Target, an M15 family metallopeptidase from Sinorhizobium sp. BG8: MSELRRGPWRHRAEHGGDGSSIAGLPPRPAFRPLLSLEEKQAIFGKFSFQSDPVPGNPENIRILGDWEQKNIVNVKIPLQGFLGKSGPLSMRFHRAAERQLTALWLEWESSGLLDRILTYDGAYVPRFQRKSKTKLSNHAFGTAFDINAAFNPLGAEPALMGQKGCIRELVSIANKHGFYWGGHFLVREDGMHFEVAKLL

Starting nanobody binder, numbered sequentially along the chain: QVQLVESGGGLVQPGGSLRLSCAASGFTFSDYIMNWYRQVPGQGLEWVTSIARDGFTRYADSVKGRFTVSRDNPKSTVSLQMNSLKPEDTGVYYCMAHPSGDPRIEHWGQGTQVTVSS

Co-folded model of the target and the binder:
Amino acid sequence: MSELRRGPWRHRAEHGGDGSSIAGLPPRPAFRPLLSLEEKQAIFGKFSFQSDPVPGNPENIRILGDWEQKNIVNVKIPLQGFLGKSGPLSMRFHRAAERQLTALWLEWESSGLLDRILTYDGAYVPRFQRKSKTKLSNHAFGTAFDINAAFNPLGAEPALMGQKGCIRELVSIANKHGFYWGGHFLVREDGMHFEVAKLL
Amino acid sequence: QVQLVESGGGLVQPGGSLRLSCAASGFTFSDYIMNWYRQVPGQGLEWVTSIARDGFTRYADSVKGRFTVSRDNPKSTVSLQMNSLKPEDTGVYYCMAHPSGDPRIEHWGQGTQVTVSS
């Protein structure tokens, strides 16, 4: 089914929540998500690409040239333990954000918040957004990661305080490290999603 | 070849019931989170419900208590029982599947029409 057959996403009325962790969304940061392709390319580099659908991933792309080799690194975050694993959390991510990604996860650990994360759902994926052949996924720049995906479905109100999979307590620390939470997106809430919006 | 095929839509009077089904093929169904979305005239696309690999469910507030999602992994199907239907539930209902280990693989069905009319 083509993207053109579905209308725009419905906006949900927001609950009050100007900093209350009980009543509403955590406060938005002073910075905005990067909205245009041009803004992302200026910061993270420009790449050429072509559609490359594969089984199970019709939005897959193939990045042309050397952008991936130059910019995507394997970040090894030295957590003491995560989701029952003893090794570091490994994540393919854009090199420009390697330090702030590491600092974010270590601060989540030192703050005692890692146990709010029930699943790690991936990071770098070269692809278009769902059902698009024109808009790249933010994951295609290696600047986004998802957690607790089953508990924070795309387009759903992010899990509330007290609900399984709630990550609202993680958000202010993410903002401190330049990450924007998808639960604050105005058009389509994405409560699993964090993305770099400010380089530090 | 990945396919999701919705069925069970139709015309029903307010207060009635329908059961939607989504038959999946071409991927390992038990590894996927299954979702229902609807396109409501005048309001845009909205999330209705999700069911995780282990059966954990979430519902939009507008359908909670009236709709029940379930999955049958051996049959590769997800179902949506819709009770106490209202005119506001009218729309095209889409099944969507995505895996928990690759956050941006999304498979969408073609949709099934539900019309609730007095």

All structures and effects described here were predicted by a model, and none was tested experimentally.

## Mutant 1: Ala52Tyr

For Ala52Tyr, the model expected binding to fall sharply. In the starting design, Ala52 of the binder's CDR2 only grazed target Ala150. The mutant could not be placed on the target with confidence, so its contacts were unknown. A large phenolic ring may have needed more room than the methyl group had left. The starting design remained the parent sequence.

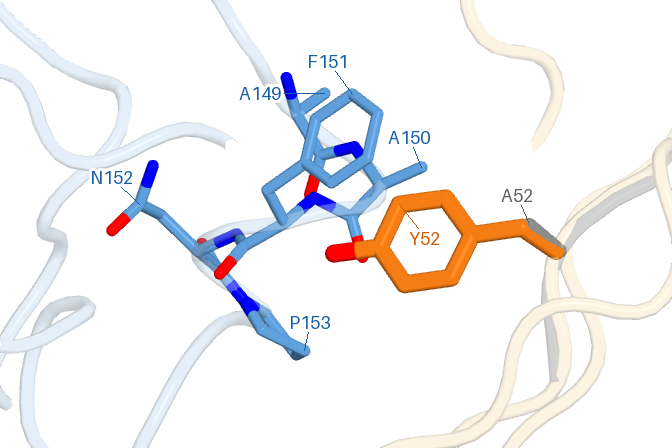
Ala52Tyr laid onto the parent pose near target Ala150, Phe151 and Pro153, with the old side chain gray, the new one orange and target residues blue. Only one of the repeated predictions is pictured each time, with dashes for its possible hydrogen bonds; the text follows the consensus of the predictions, so the two can differ.

## Mutant 2: Asn35Asp and Ser50Met

When Asn35Asp and Ser50Met were introduced into the parent sequence, predicted binding declined steeply. Binder Ser50 (CDR2) had packed against target Pro153, which binder Asn35 (CDR1) touched lightly. No reliable complex emerged. Either a new charge beside the nonpolar proline or crowding by the longer methionine could have been responsible, and neither substitution was kept.

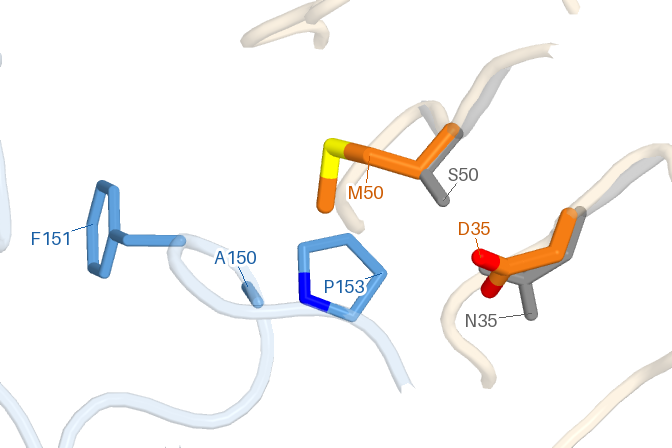
Asn35Asp and Ser50Met laid onto the parent pose, with target Ala150, Phe151 and Pro153.

## Mutant 3: Ile33Leu and Phe56Lys

Together, Ile33Leu in CDR1 and Phe56Lys in CDR2 strongly disfavored modelled binding. Binder Ile33 had rested on target Ala149 and Ala150, and binder Phe56 on target Phe151 and Lys164. The mutant had no dependable pose and was discarded. Leucine changed the branching of a hydrophobic side chain, while lysine removed an aromatic ring and may have been repelled by Lys164, but these effects could not be separated.

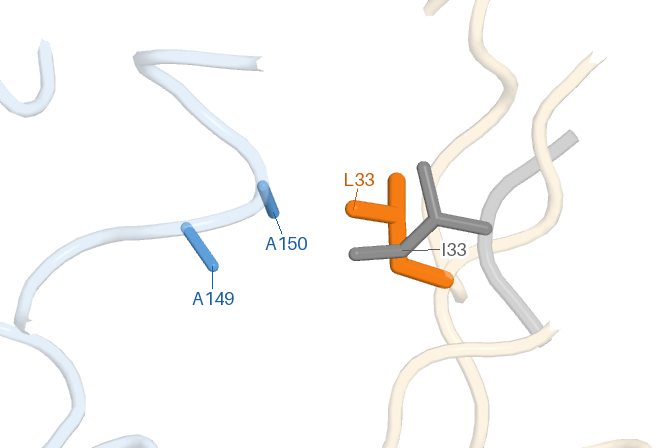
Ile33Leu with target Ala149 and Ala150.

## Mutant 4: Arg58His and Arg104Tyr

Relative to the parent sequence, Arg58His with Arg104Tyr made the predicted interaction much weaker. Binder Arg58 (CDR2) had hydrogen-bonded to the backbone of target Phe151 and Glu157 and packed on Phe151 and Pro153. Binder Arg104 (CDR3) had lain against target Arg127 and His139 and formed a salt bridge with Asp190. The mutant's position on the target was unresolved. Histidine may have been too short to reach the backbone groups, or tyrosine may have fitted poorly. Both were dropped.

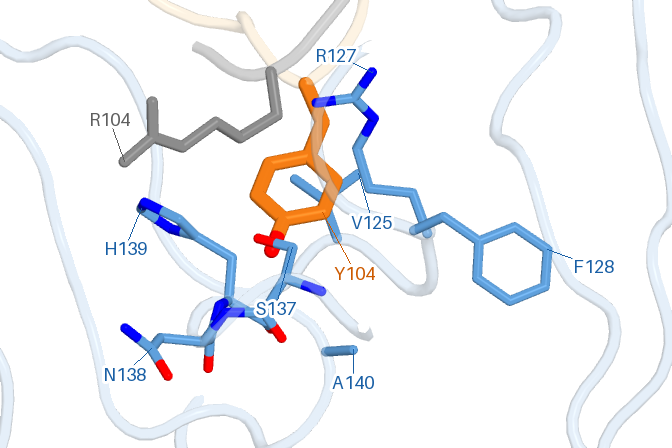
Arg104Tyr laid onto the parent pose, with target Val125, Arg127 and His139.

## Mutant 5: Arg104Gln

For Arg104Gln, the model expected binding to rise. Like the arginine, binder Gln104 packed on target Arg127 and His139 and hydrogen-bonded to Arg127 through its backbone. It gave up the salt bridge to target Asp190 and a hydrogen bond to His193, but no longer held a positive charge near target Arg188. The adjacent binder Pro103 left target Gly122 and gained packing on Ala149 and Met192.

A smaller, neutral amide plausibly eased repulsion and let CDR3 settle differently, outweighing the lost salt bridge. This mutant became the parent sequence.

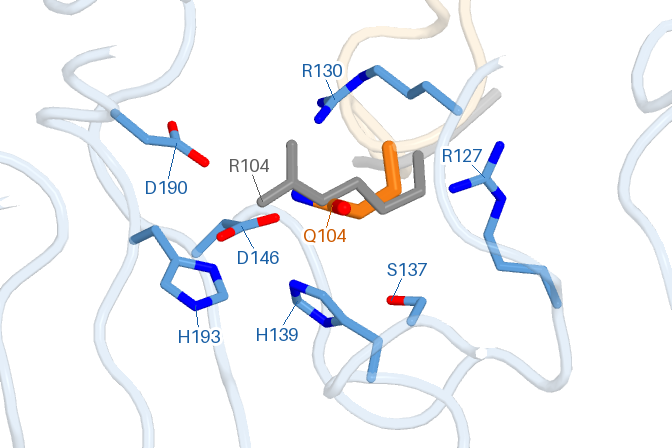
Arg104Gln with target Arg127, His139, Asp146, Asp190 and His193.

## Mutant 6: Phe56Leu

When Phe56Leu was introduced, computed binding declined markedly, and the parent sequence was retained. The binder's CDR2 ring had packed against target Phe151 and Lys164, whereas the leucine mutant gave no trustworthy pose. Hydrophobicity alone therefore seemed insufficient. A flat aromatic face can pack against both another ring and a lysine side chain in a way that leucine may not have reproduced.

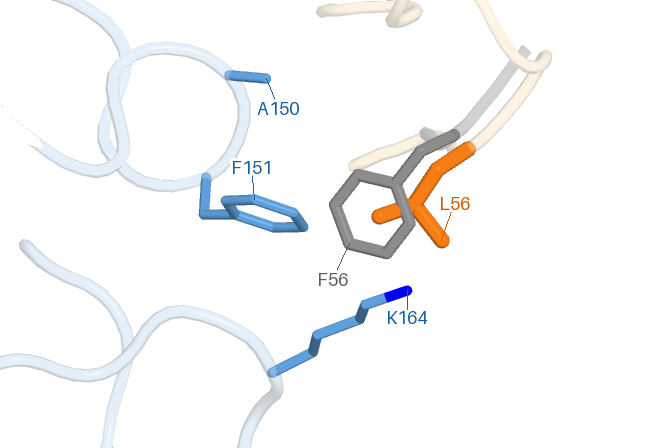
Phe56Leu with target Ala150, Phe151 and Lys164.

## Mutant 7: Glu106Gln

Glu106Gln in CDR3 strongly disfavored predicted binding and was not kept. Binder Glu106 had packed on target Arg130 and formed a salt bridge with it. With glutamine, no confident complex was obtained. Because the amide preserved the size of the side chain while removing its charge, the result suggested that the ionic pairing mattered.

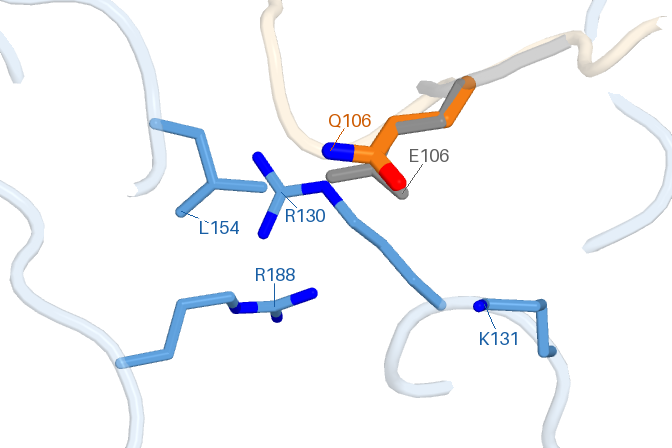
Glu106Gln laid onto the parent pose, with target Arg130, Lys131 and Arg188.

## Mutant 8: Ser50Tyr and Ser100Arg

Relative to the parent sequence, Ser50Tyr with Ser100Arg made the modelled interaction far weaker. Binder Ser50 had sat against target Pro153, and binder Ser100 (CDR3) had brushed target Asp121 and Ala149. Arginine could in principle have paired with Asp121, but the model found no credible pose to show this. Either enlarged side chain might have crowded the interface, and both were discarded.

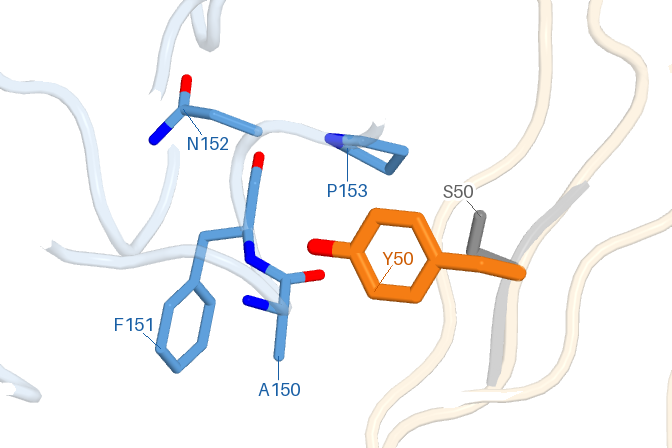
Ser50Tyr laid onto the parent pose, with target Ala150, Phe151 and Pro153.

## Mutant 9: Phe56Val

For Phe56Val, the model expected binding to fall substantially. The mutant could not be reliably positioned and was set aside. Short, branched valine probably could not span target Phe151 and Lys164 as the binder's phenylalanine had. Together with the leucine result, this pointed to a need for the ring's size or shape.

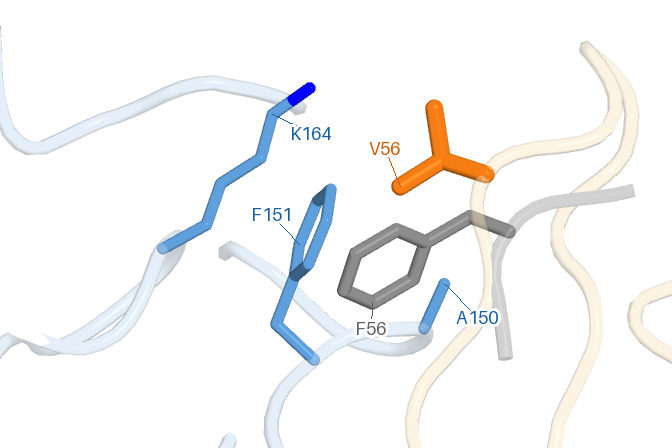
Phe56Val with target Ala150, Phe151 and Lys164.

## Mutant 10: Asn35Asp and Ser50Thr

When Asn35Asp and Ser50Thr were introduced, predicted binding declined sharply. Both original binder residues had bordered target Pro153, and the mutant yielded no convincing arrangement. Threonine kept the hydroxyl and added only a methyl group, which cast some suspicion on the aspartate shared with mutant 2. However, Asn35Asp was not examined alone, and even slight added bulk at position 50 might have been costly. Neither was carried forward.

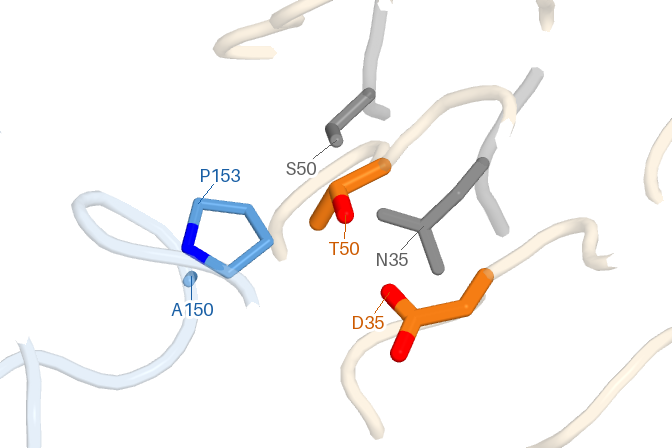
Asn35Asp and Ser50Thr with target Ala150 and Pro153.

## Mutant 11: Ser50Phe

On its own, Ser50Phe in CDR2 greatly disfavored computed binding, leaving the parent sequence unchanged. The binder's serine had packed on target Pro153, and its replacement left the pose undetermined. Although aromatic rings often stack well on proline, space here was probably too limited. That reading was consistent with the methionine, tyrosine and threonine mutants, although each carried another substitution.

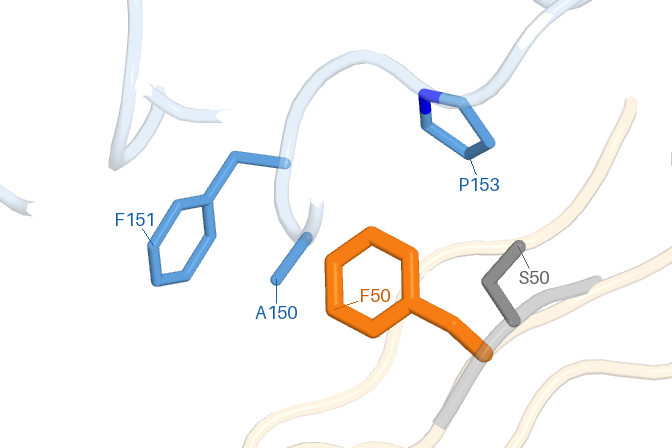
Ser50Phe with target Ala150, Phe151 and Pro153.

## Mutant 12: Gly101Tyr and Glu106Gln

Relative to the parent sequence, Gly101Tyr with Glu106Gln made the predicted interaction much weaker. In the binder's CDR3, Gly101 had made marginal contact with target Asp121 and Gly122, while Glu106 had paired with target Arg130. No dependable complex was produced, and the pair was dropped. Glu106Gln alone had already caused a large predicted loss, so the effect of the tyrosine remained unknown.

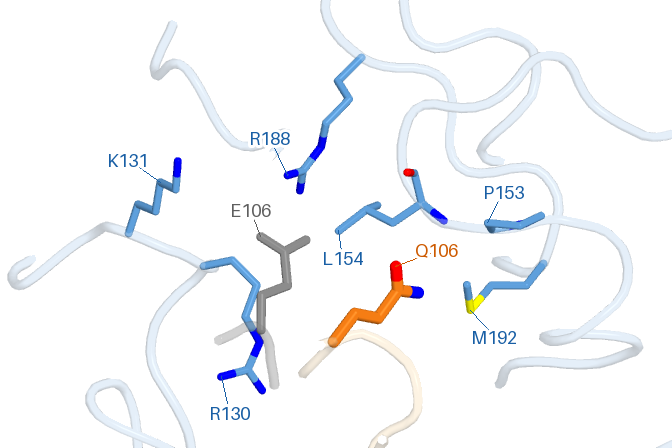
Glu106Gln with target Arg130, Lys131 and Arg188.

## Mutant 13: Tyr32Arg

For Tyr32Arg, the model expected binding to fall steeply, and the substitution was not kept. Binder Tyr32 (CDR1) had made no persistent contact with the target, yet the mutant could not be confidently placed. The contacts did not explain this result, although the ring may have supported the binder's own loops.

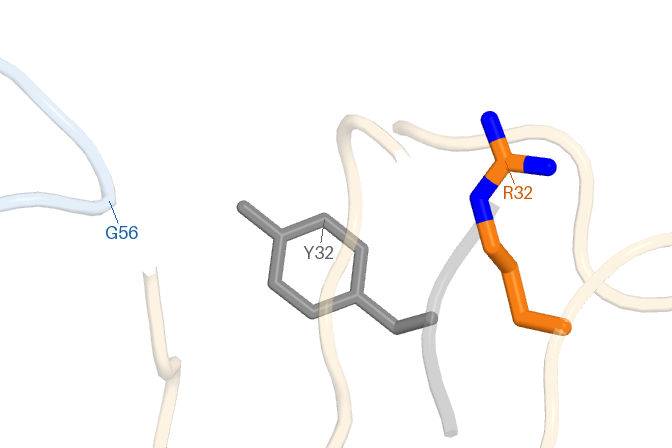
Tyr32Arg with target Gly56.

## Mutant 14: Ser100Asp

When Ser100Asp was introduced, modelled binding declined, though less severely than in the preceding mutant. The binder's CDR3 serine had lightly touched target Asp121 and Ala149. The aspartate instead placed a negative charge close to that of Asp121, making repulsion a likely cause. Ser100 was retained.

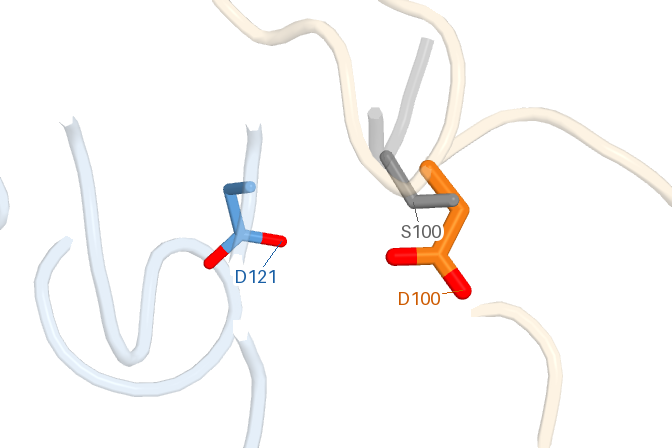
Ser100Asp with target Asp121.

## Mutant 15: Thr28Asp and Ser30Asp

In combination, Thr28Asp and Ser30Asp in the binder's CDR1 favored predicted binding. Neither position made a lasting contact with the target before or after substitution, so direct interactions did not account for the gain. The added negative charge might have acted at a distance or altered the loop, and the individual contributions were unknown. Both joined Arg104Gln in the parent sequence.

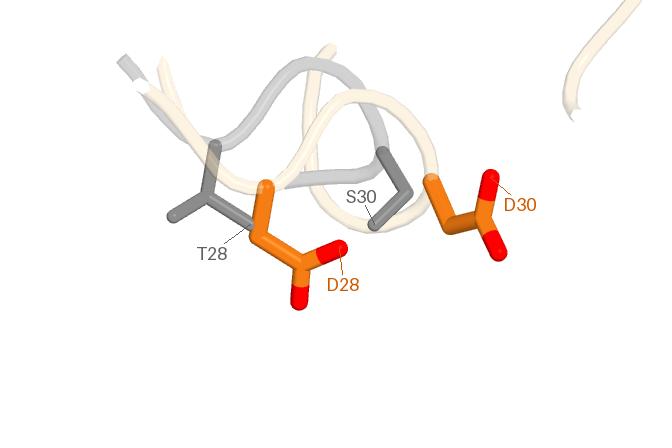
Thr28Asp and Ser30Asp, with no target residue near enough to be drawn.

## Mutant 16: Ile105Thr

Relative to the parent sequence, Ile105Thr made the predicted interaction stronger. Binder Ile105 (CDR3) had packed on target Asn57, whereas Thr105 packed on target Gly56. Binder Glu106 gained a backbone-to-backbone hydrogen bond with that glycine, and binder His107 lost its own hydrogen bond to it. Binder Gln104 and Trp108 also gained packing on target Val125 and Leu4, respectively. The smaller, more polar threonine may have let CDR3 lie more snugly along this target loop, and it was kept.

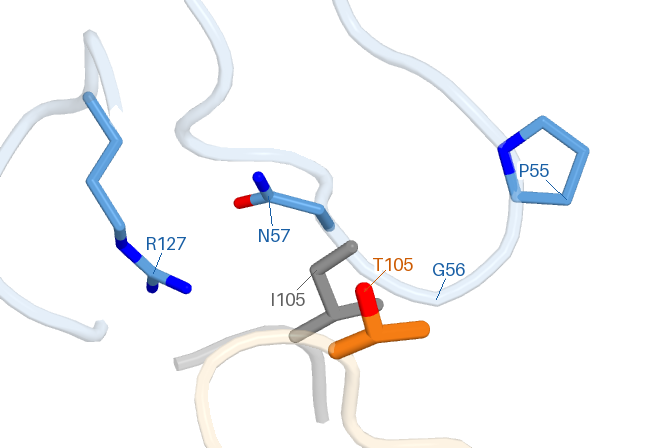
Ile105Thr with target Pro55, Gly56, Asn57 and Arg127.

## Final design and preferences of the target

The best design combined Thr28Asp, Ser30Asp, Arg104Gln and Ile105Thr. It was predicted to bind far better than the starting design, with moderate confidence in the modelled interface.

Final sequence: QVQLVESGGGLVQPGGSLRLSCAASGFDFDDYIMNWYRQVPGQGLEWVTSIARDGFTRYADSVKGRFTVSRDNPKSTVSLQMNSLKPEDTGVYYCMAHPSGDPQTEHWGQGTQVTVSS

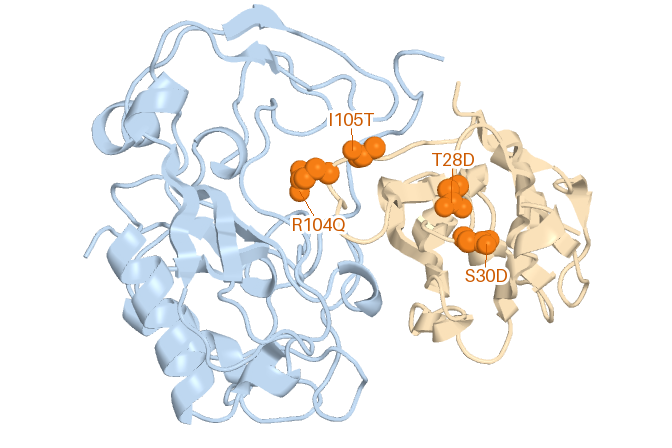
The final complex, with the target pale blue, the binder pale orange and side chains that differ from the start shown as orange spheres.

Much of the modelled interface came from the binder's framework. Tyr37, Leu45, Tyr94 and Trp108 covered target Leu4, Arg6 and Trp9, while the Leu45 backbone hydrogen-bonded to target Pro8 and Arg10. Binder Glu46 formed a salt bridge with Arg10, and binder Trp47 packed on target Pro153 and Ala156. These positions were never varied, so their importance was inferred from contacts alone.

In CDR2, the predictions favored an aromatic residue at position 56 against target Phe151 and Lys164, and small residues at 50 and 52 beside target Pro153 and Ala150. Binder Arg58, which reached the target backbone, and the CDR1 residues Ile33 and Asn35 were changed only in pairs, so the case for keeping them was less direct.

In CDR3, the predictions favored neutral glutamine at 104, which in the final model hydrogen-bonded to target Asp146, next to binder Pro103 packed on target Ala149 and Met192. They also favored threonine at 105 against target Gly56 and an acidic residue at 106 opposite target Arg130. The aspartate pair at binder positions 28 and 30 helped without any direct contact.

The predictions argued against bulky rings at binder positions 50 and 52, aliphatic replacements for Phe56, neutralizing Glu106, a negative charge at 100 beside target Asp121, and arginine in place of Tyr32.